# Side-chain swaps in a minibinder against 3-dehydroquinate dehydratase

The target is 3-dehydroquinate dehydratase from Actinomycetes.

Target sequence: MSVVWVLNGPNLGRLGSREPDVYGSVDYAGLVTVCQETGKELGFDVEVRQTDDEAELVGWLHAAADDAIPVVLNPAAFTHYSYAVRDACAQLRAPLIEVHISNPATRESFRHNSVIAGVATGTIAGFGINSYRLALAALARL

Starting binder sequence: MRVFYYKEGSEEPLAEKEVDSDEELDDFGKDNMKSAKGTEILVALVSLAKEDGSSFVAEFNLKKGSYWFDYNADTDELIITDLN

Backbone model:
Amino acid sequence: MSVVWVLNGPNLGRLGSREPDVYGSVDYAGLVTVCQETGKELGFDVEVRQTDDEAELVGWLHAAADDAIPVVLNPAAFTHYSYAVRDACAQLRAPLIEVHISNPATRESFRHNSVIAGVATGTIAGFGINSYRLALAALARL
Amino acid sequence: MRVFYYKEGSEEPLAEKEVDSDEELDDFGKDNMKSAKGTEILVALVSLAKEDGSSFVAEFNLKKGSYWFDYNADTDELIITDLN
Repeated sequence: MSVVWVLNGPNLGRLGSREPDVYGSVDYAGLVTVCQETGKELGFDVEVRQTDDEAELVGWLHAAADDAIPVVLNPAAFTHYSYAVRDACAQLRAPLIEVHISNPATRESFRHNSVIAGVATGTIAGFGINSYRLALAALARL
Repeated sequence: MRVFYYKEGSEEPLAEKEVDSDEELDDFGKDNMKSAKGTEILVALVSLAKEDGSSFVAEFNLKKGSYWFDYNADTDELIITDLN
């Protein structure tokens, strides 16, 4: 099976503790299970990681670049300001799908709010953790 | 489902069709989009969204063309915008 990494930025390890109307009731362990089960159905060996540490995320992106590993990235707060994460994403040699859990704004607002979008193969935002399922399906077609 | 294909910035669609299956959507995508990968991704995204009753917005910057996809589950409408 092809390897895919699902990388999650700050606070995503705390899924399930607040804002059920925005994120549903799925916790981080449930997110991991959904990504891995979806990936298996698509022919992927999915590794799911989360960090609150910008340098650690950059290091993971460097490793994915070195090994040409496709990435699904929810950059969380880093989306809006981290050019370090953006520049690491730009080094990737396989597809990058940026994902967000929250419901999307207009296309223009959606794009302008992300420093990652310009270096990603695609961006998917929608209803909760299904954004990850959609991203994995998109990778399977790339 | 009602599908609209727009050139970015245009008020009128370049194509519009009622599609009732993944095969018809695939045909519509092949007739209008310049990227076979874009068509395959579109069909996969809509199929998953319909299975779950979900809407989505997605943007793909593909080698043969870039596209915005906006599927609204409440209206069962899909808007494809050609960004090229």

All structures here are computed, so every effect on binding is a prediction rather than a measurement.

## V to M at position 57

What does methionine do in place of the binder's V57?

It is predicted to weaken binding greatly, so the starting design remains the baseline, the best design so far. V57 lies in the binder's third strand and forms a backbone hydrogen bond with target A125. The mutant has no reliable placement on the target; perhaps a long, flexible side chain suits this strand pairing less well than valine.

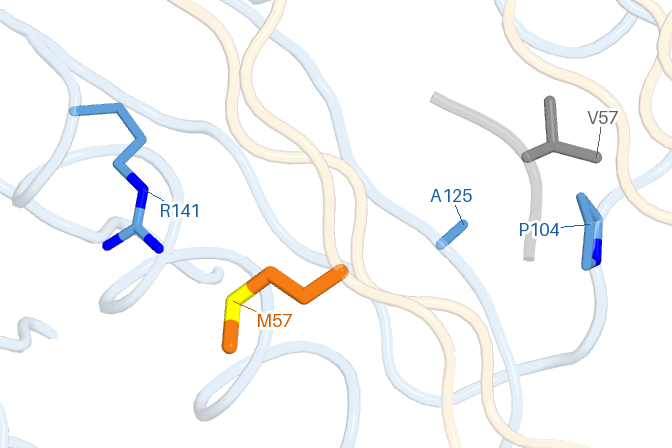
V to M at position 57 is overlaid on the baseline pose near target P104, A125 and R141, with the old side chain gray, the new one orange and target residues blue. In every panel, a dashed line is a polar contact in that particular model; the text goes by what most predictions agree on, which may be fewer bonds.

## I to Y at position 41

How does tyrosine fare at position 41, in the binder's second helix?

The swap is predicted to weaken binding sharply and is dropped. Binder I41 rests against target R141 and L142. A bulky ring may not fit there, though the mutant's pose is too uncertain to show it.

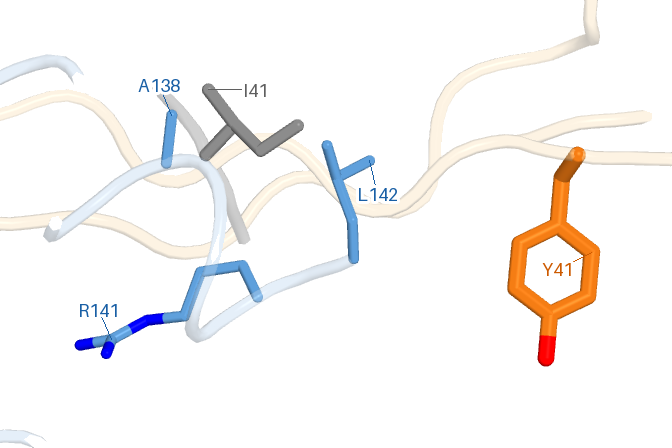
I to Y at position 41 is overlaid on the baseline pose near target A138, R141 and L142.

## V to E at position 57

What if binder position 57 carries a negative charge?

Glutamate is predicted to weaken binding, and valine stays. With no dependable pose, the backbone bond to target A125 cannot be confirmed. Glutamate favors strands less than valine does, which could loosen the pairing.

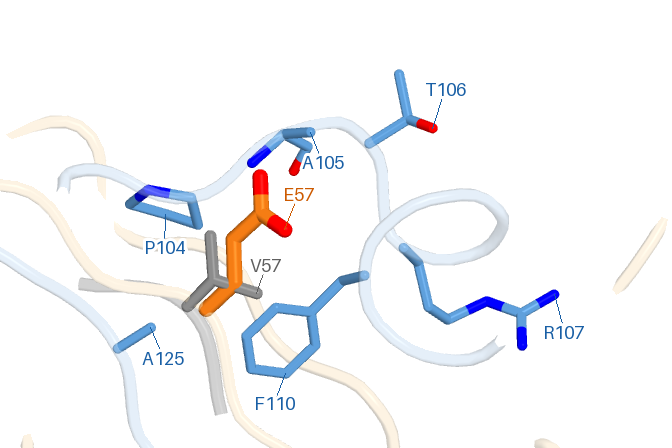
V to E at position 57 is overlaid on the baseline pose near target residues including P104, R107, F110 and A125.

## L to V at position 48

Does the length of the binder's L48 matter?

Shortening it to valine is predicted to weaken binding severely, so the baseline holds. Leucine reaches from the second helix to target L134, while the mutant finds no clear docking position. Valine's shorter reach and lower helix preference may both contribute.

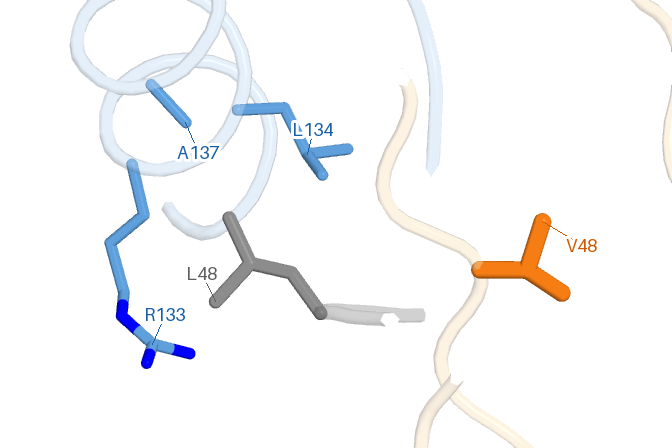
L to V at position 48 is overlaid on the baseline pose near target R133, L134 and A137.

## S to A at position 10

What follows from removing the hydroxyl of S10, in a binder loop?

This swap is predicted to strengthen binding greatly, and the mutant becomes the baseline. Neither serine nor alanine keeps a steady contact with the target. Elsewhere, binder L45 gains packing against target I124. An indirect effect on the binder's fold is possible, but the contacts do not explain so large a gain.

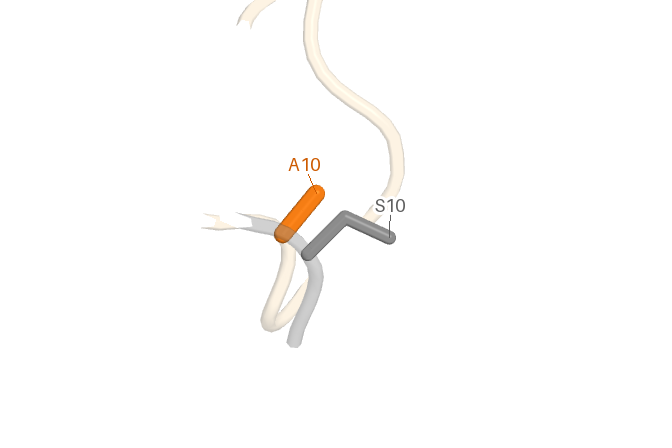
S to A at position 10 is shown with no target residue near enough to draw.

## V to I at position 57

With A10 in place, how does isoleucine compare with the binder's V57?

It is predicted to leave binding about the same and is not adopted. In this baseline, V57 packs against target P104 and A125 and bonds to the A125 backbone. Isoleucine keeps all of this and reaches target F110, while binder E51 gains a salt bridge to target R133. Both side chains are nonpolar and branched at the beta carbon, which may be what the site needs.

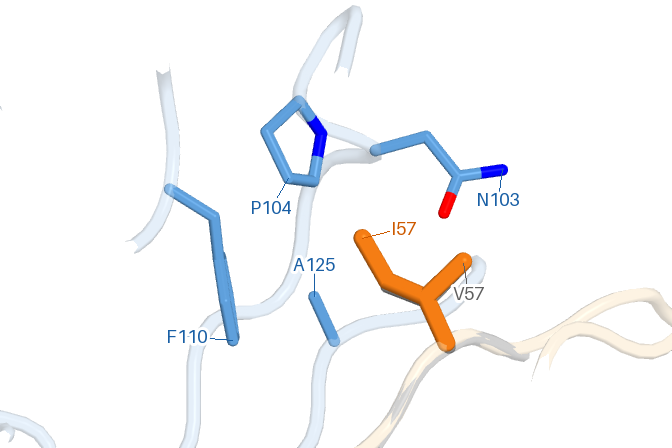
V to I at position 57 is shown with target N103, P104, F110 and A125.

## E to Q at position 59

What happens when the binder's E59 becomes a neutral amide?

Glutamine is predicted to weaken binding markedly, so glutamate stays. From the third strand, E59 forms salt bridges with target R107 and R111, packs against R111 and pairs with the T123 backbone. Glutamine keeps only the backbone bond. Binder E8 also loses its bridge to target R107, and binder I41 its contact with target A138; new packing by binder S55, V57 and W68 does not compensate. Since the shape hardly changes, charge is the likely cause.

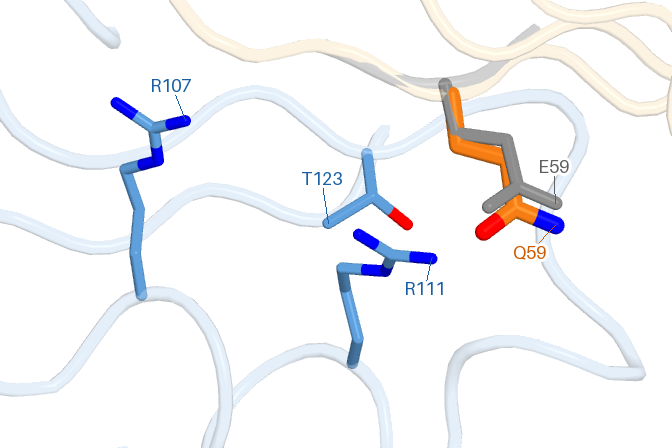
E to Q at position 59 is shown with target R107, R111 and T123.

## E to T at position 59

How does threonine, a common strand residue, do at the same position?

It too is predicted to weaken binding and is set aside. The backbone bond to target T123 survives, but the salt bridges from binder positions 59 and 8 disappear, as does some packing by binder L45 and W68. Binder N61 gains a hydrogen bond to the backbone of target A120, and binder D70 meets target R107. These apparently cannot replace an acid at position 59.

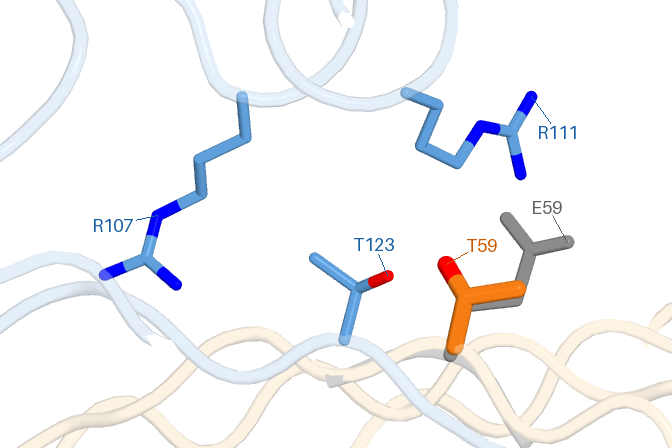
E to T at position 59 is shown with target R107, R111 and T123.

## E to S at position 8, I to Y at position 41, F to Q at position 60

What do these loop, helix and strand swaps do together?

They are predicted to weaken binding greatly, and none is kept. In the baseline, binder E8 pairs with target R107, binder I41 touches target A138 and L142, and binder F60 sits against target I97, G122, I124 and A138. The mutant has no trustworthy pose. Glutamine seems ill suited to that nonpolar patch, but Y41 already fares poorly alone in the starting design, so the blame cannot be divided.

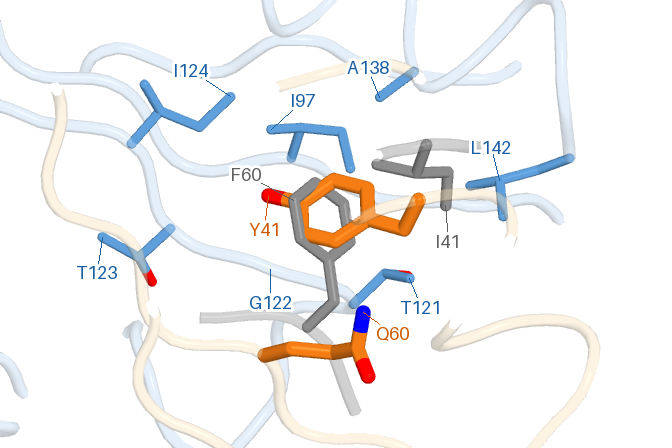
I to Y at position 41 and F to Q at position 60 are shown with target residues including I97, I124, A138 and L142.

## E to Q at position 8, V to L at position 57, F to T at position 60

How does the binder respond to Q8, L57 and T60 at once?

The combination is predicted to weaken binding sharply, leaving the baseline unchanged. It removes a charge facing target R107, shifts the branching beside target P104 and A125, and takes away the ring against target I97 and I124. Any of these could matter, and the mutant's own contacts are unresolved.

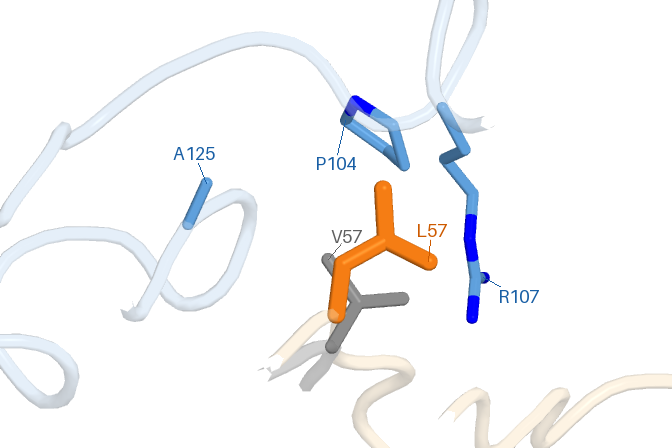
V to L at position 57 is shown with target P104, R107 and A125.

## V to E at position 57, alongside A10

Does glutamate at position 57 behave differently in a binder carrying A10?

Again it is predicted to weaken binding, now by a wide margin, and it is discarded. No reliable complex emerges. Placing a charge where valine covers nonpolar target P104 and A125 probably means shedding water without gaining a partner.

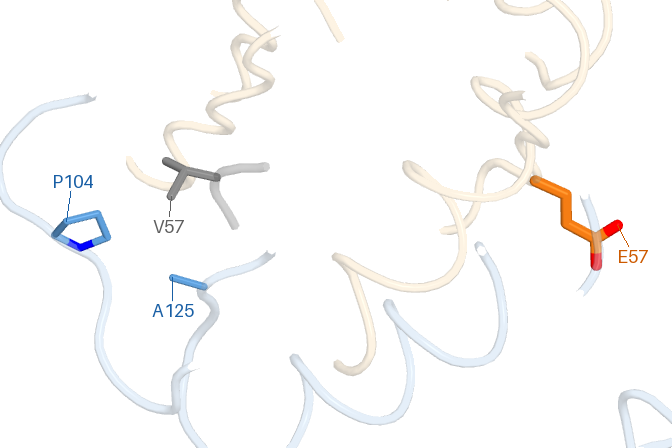
V to E at position 57 is overlaid on the baseline pose near target P104 and A125.

## K to W at position 37, I to L at position 41, V to L at position 57

What comes of giving the binder a tryptophan and two leucines here?

The set is predicted to weaken binding substantially and is not carried forward. In the second helix, W37 packs against target R141 and L142, which lysine only grazes, and binder L41 keeps target A138 but trades L142 for R141. Binder L57 retains its backbone bond yet stops packing on target P104 and A125. Binder F56 gains target F127, while binder L45 and A58 both lose target I124. Looser packing along the paired strands may outweigh the gains, though no swap is isolated.

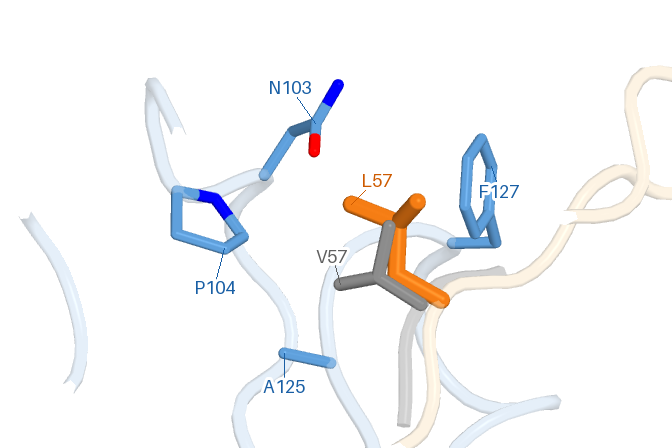
V to L at position 57 is shown with target N103, P104, A125 and F127.

## I to D at position 41, S to E at position 55, L to D at position 83

What is the effect of three more acidic residues on the binder?

They are predicted to weaken binding severely, and the baseline stands. Binder I41 lies against target A138 and L142; in the binder's loops, S55 brushes target N103, G126 and F127, and L83 leans on target R107. The mutant cannot be placed with confidence. Aspartate facing the nonpolar partners of I41 is one plausible cause.

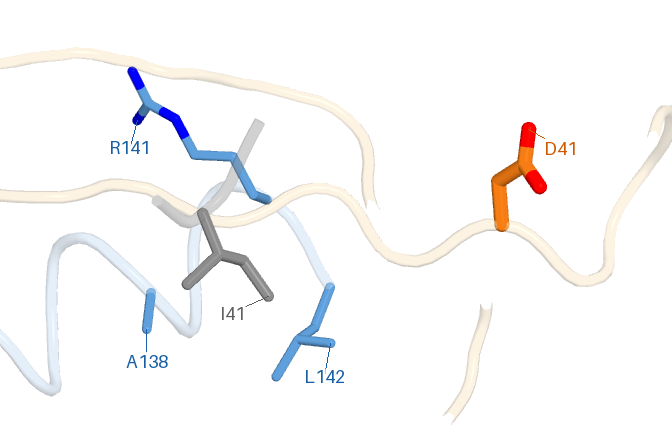
I to D at position 41 is overlaid on the baseline pose near target A138, R141 and L142.

## L to F at position 62

Does an aromatic ring at position 62 of the binder's third strand change anything?

Binding is predicted to stay essentially level, so leucine remains. L62 only skims target T121 and L142, and phenylalanine skims L142 alone, while binder L48 loses its packing on target R133. Position 62 seems too peripheral for this swap to count.

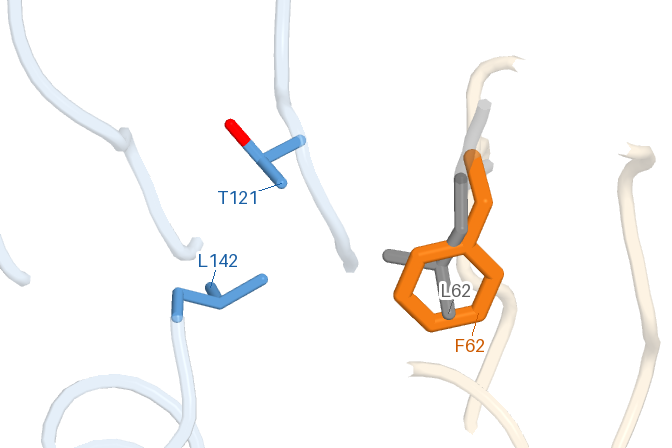
L to F at position 62 is shown with target T121 and L142.

## V to T at position 57

What if the binder's V57 keeps its shape but acquires a hydroxyl?

Threonine is predicted to weaken binding greatly and is rejected. Valine's contacts with target P104 and A125 give way to an uncertain pose. Beta branching alone thus appears insufficient, and methionine suggests that nonpolar character alone is too. Valine and isoleucine offer both.

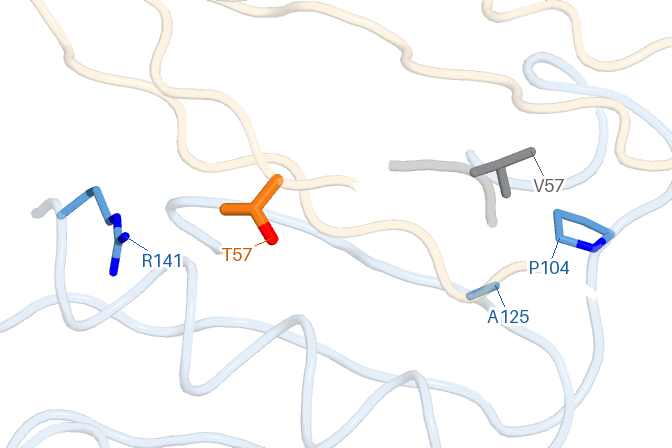
V to T at position 57 is overlaid on the baseline pose near target P104, A125 and R141.

## A to M at position 49, D to K at position 52, A to G at position 58

How do two swaps in the binder's second helix combine with one in its third strand?

Together they are predicted to weaken binding sharply, and all are dropped. Binder A49 is barely within reach of target L134, binder D52 touches target N130 and forms a salt bridge with R133, and binder A58 packs against target I124. Lysine might repel R133, methionine might crowd the interface and glycine might slacken the strand, but the mutant offers no settled pose to judge by.

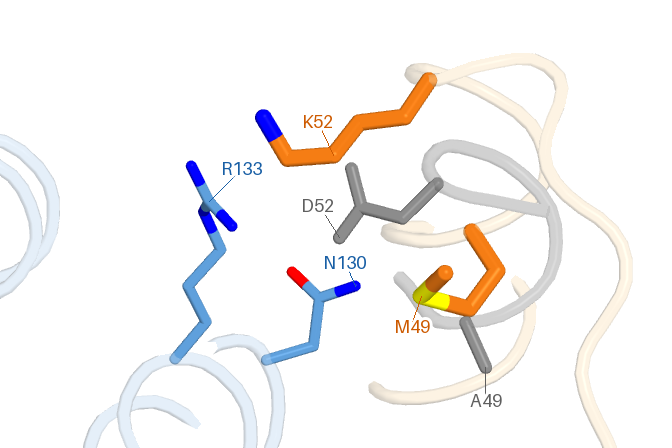
D to K at position 52 and A to M at position 49 are shown with target N130 and R133.

## E to V at position 8, K to W at position 37, N to S at position 61

Where do V8, W37 and S61 leave the binder?

This trio is predicted to weaken binding greatly, so the baseline is retained. Binder E8 bridges to target R107, binder K37 grazes target R141 and L142, and binder N61 pairs with the backbone of target T121. Losing the acid at position 8 may contribute, but without a credible pose the cause stays open.

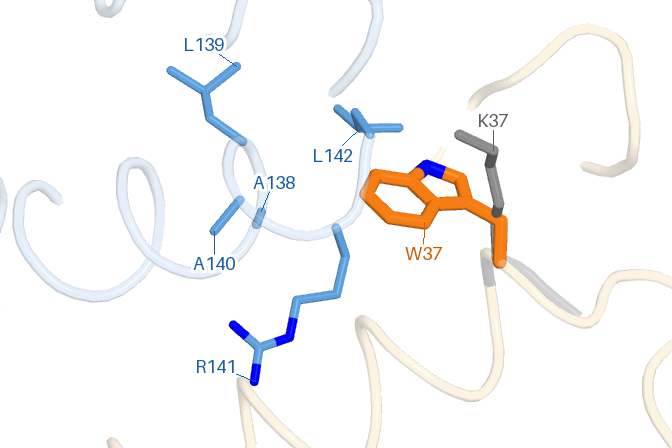
K to W at position 37 is overlaid on the baseline pose near target residues including A138, R141 and L142.

## F to Y at position 4, K to E at position 37, E to S at position 40

What happens when the binder takes on Y4, E37 and S40?

These swaps are predicted to strengthen binding, and all three enter the baseline. Binder E37 packs against target L142, which lysine hardly reaches. Binder S40 keeps glutamate's packing on target R141 and adds a hydrogen bond to it. Position 4, in the binder's first strand, has no lasting target contact either way. The new bond and the removal of a positive charge near R141 may help, but no single swap can take the credit.

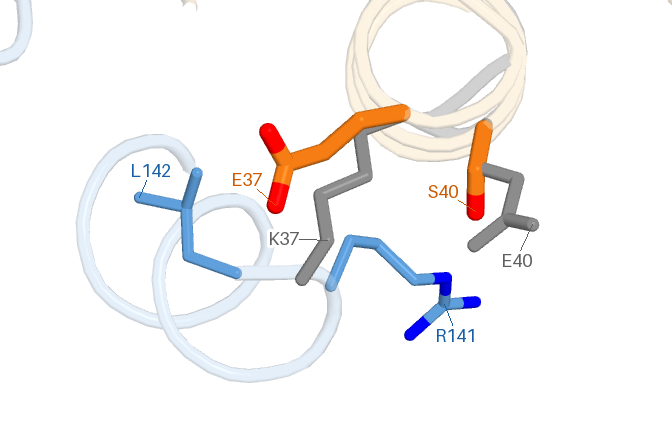
K to E at position 37 and E to S at position 40 are shown with target R141 and L142.

## The design with Y4, A10, E37 and S40

Which design comes out best overall?

The last mutant does. Its four swaps together are predicted to strengthen binding greatly over the start, and its interface is modeled with confidence.

Final binder sequence: MRVYYYKEGAEEPLAEKEVDSDEELDDFGKDNMKSAEGTSILVALVSLAKEDGSSFVAEFNLKKGSYWFDYNADTDELIITDLN

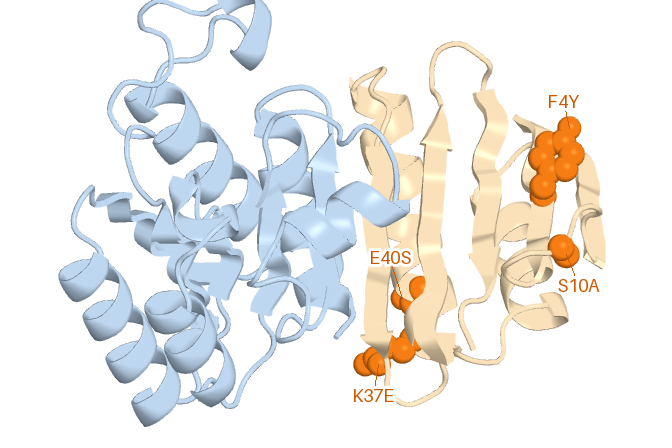
The final complex shows the target in pale blue and the binder in pale orange, with side chains that differ from the start as orange spheres.

What does this target want from a binder?

The predictions favor a strand whose positions 57, 59 and 61 pair with the backbone of target A125, T123 and T121. Binder position 57 does best with valine or isoleucine against target P104, and position 59 with glutamate near target R111, while binder E8 engages target R107. Binder A58 and F60 cover the nonpolar patch around target I124, though they are changed only in combinations.

Along the binder's helix, the models favor isoleucine at 41 against target A138 and L142, and leucine at 48 against target L134. With less direct support, they favor binder D52 beside target R133, and binder E37 and S40 beside target L142 and R141. Away from the interface, they prefer alanine to serine at binder position 10.

They argue against polar, charged or long flexible side chains at binder position 57, losing the charge at 59, a bulky ring at 41 and a shorter side chain at 48.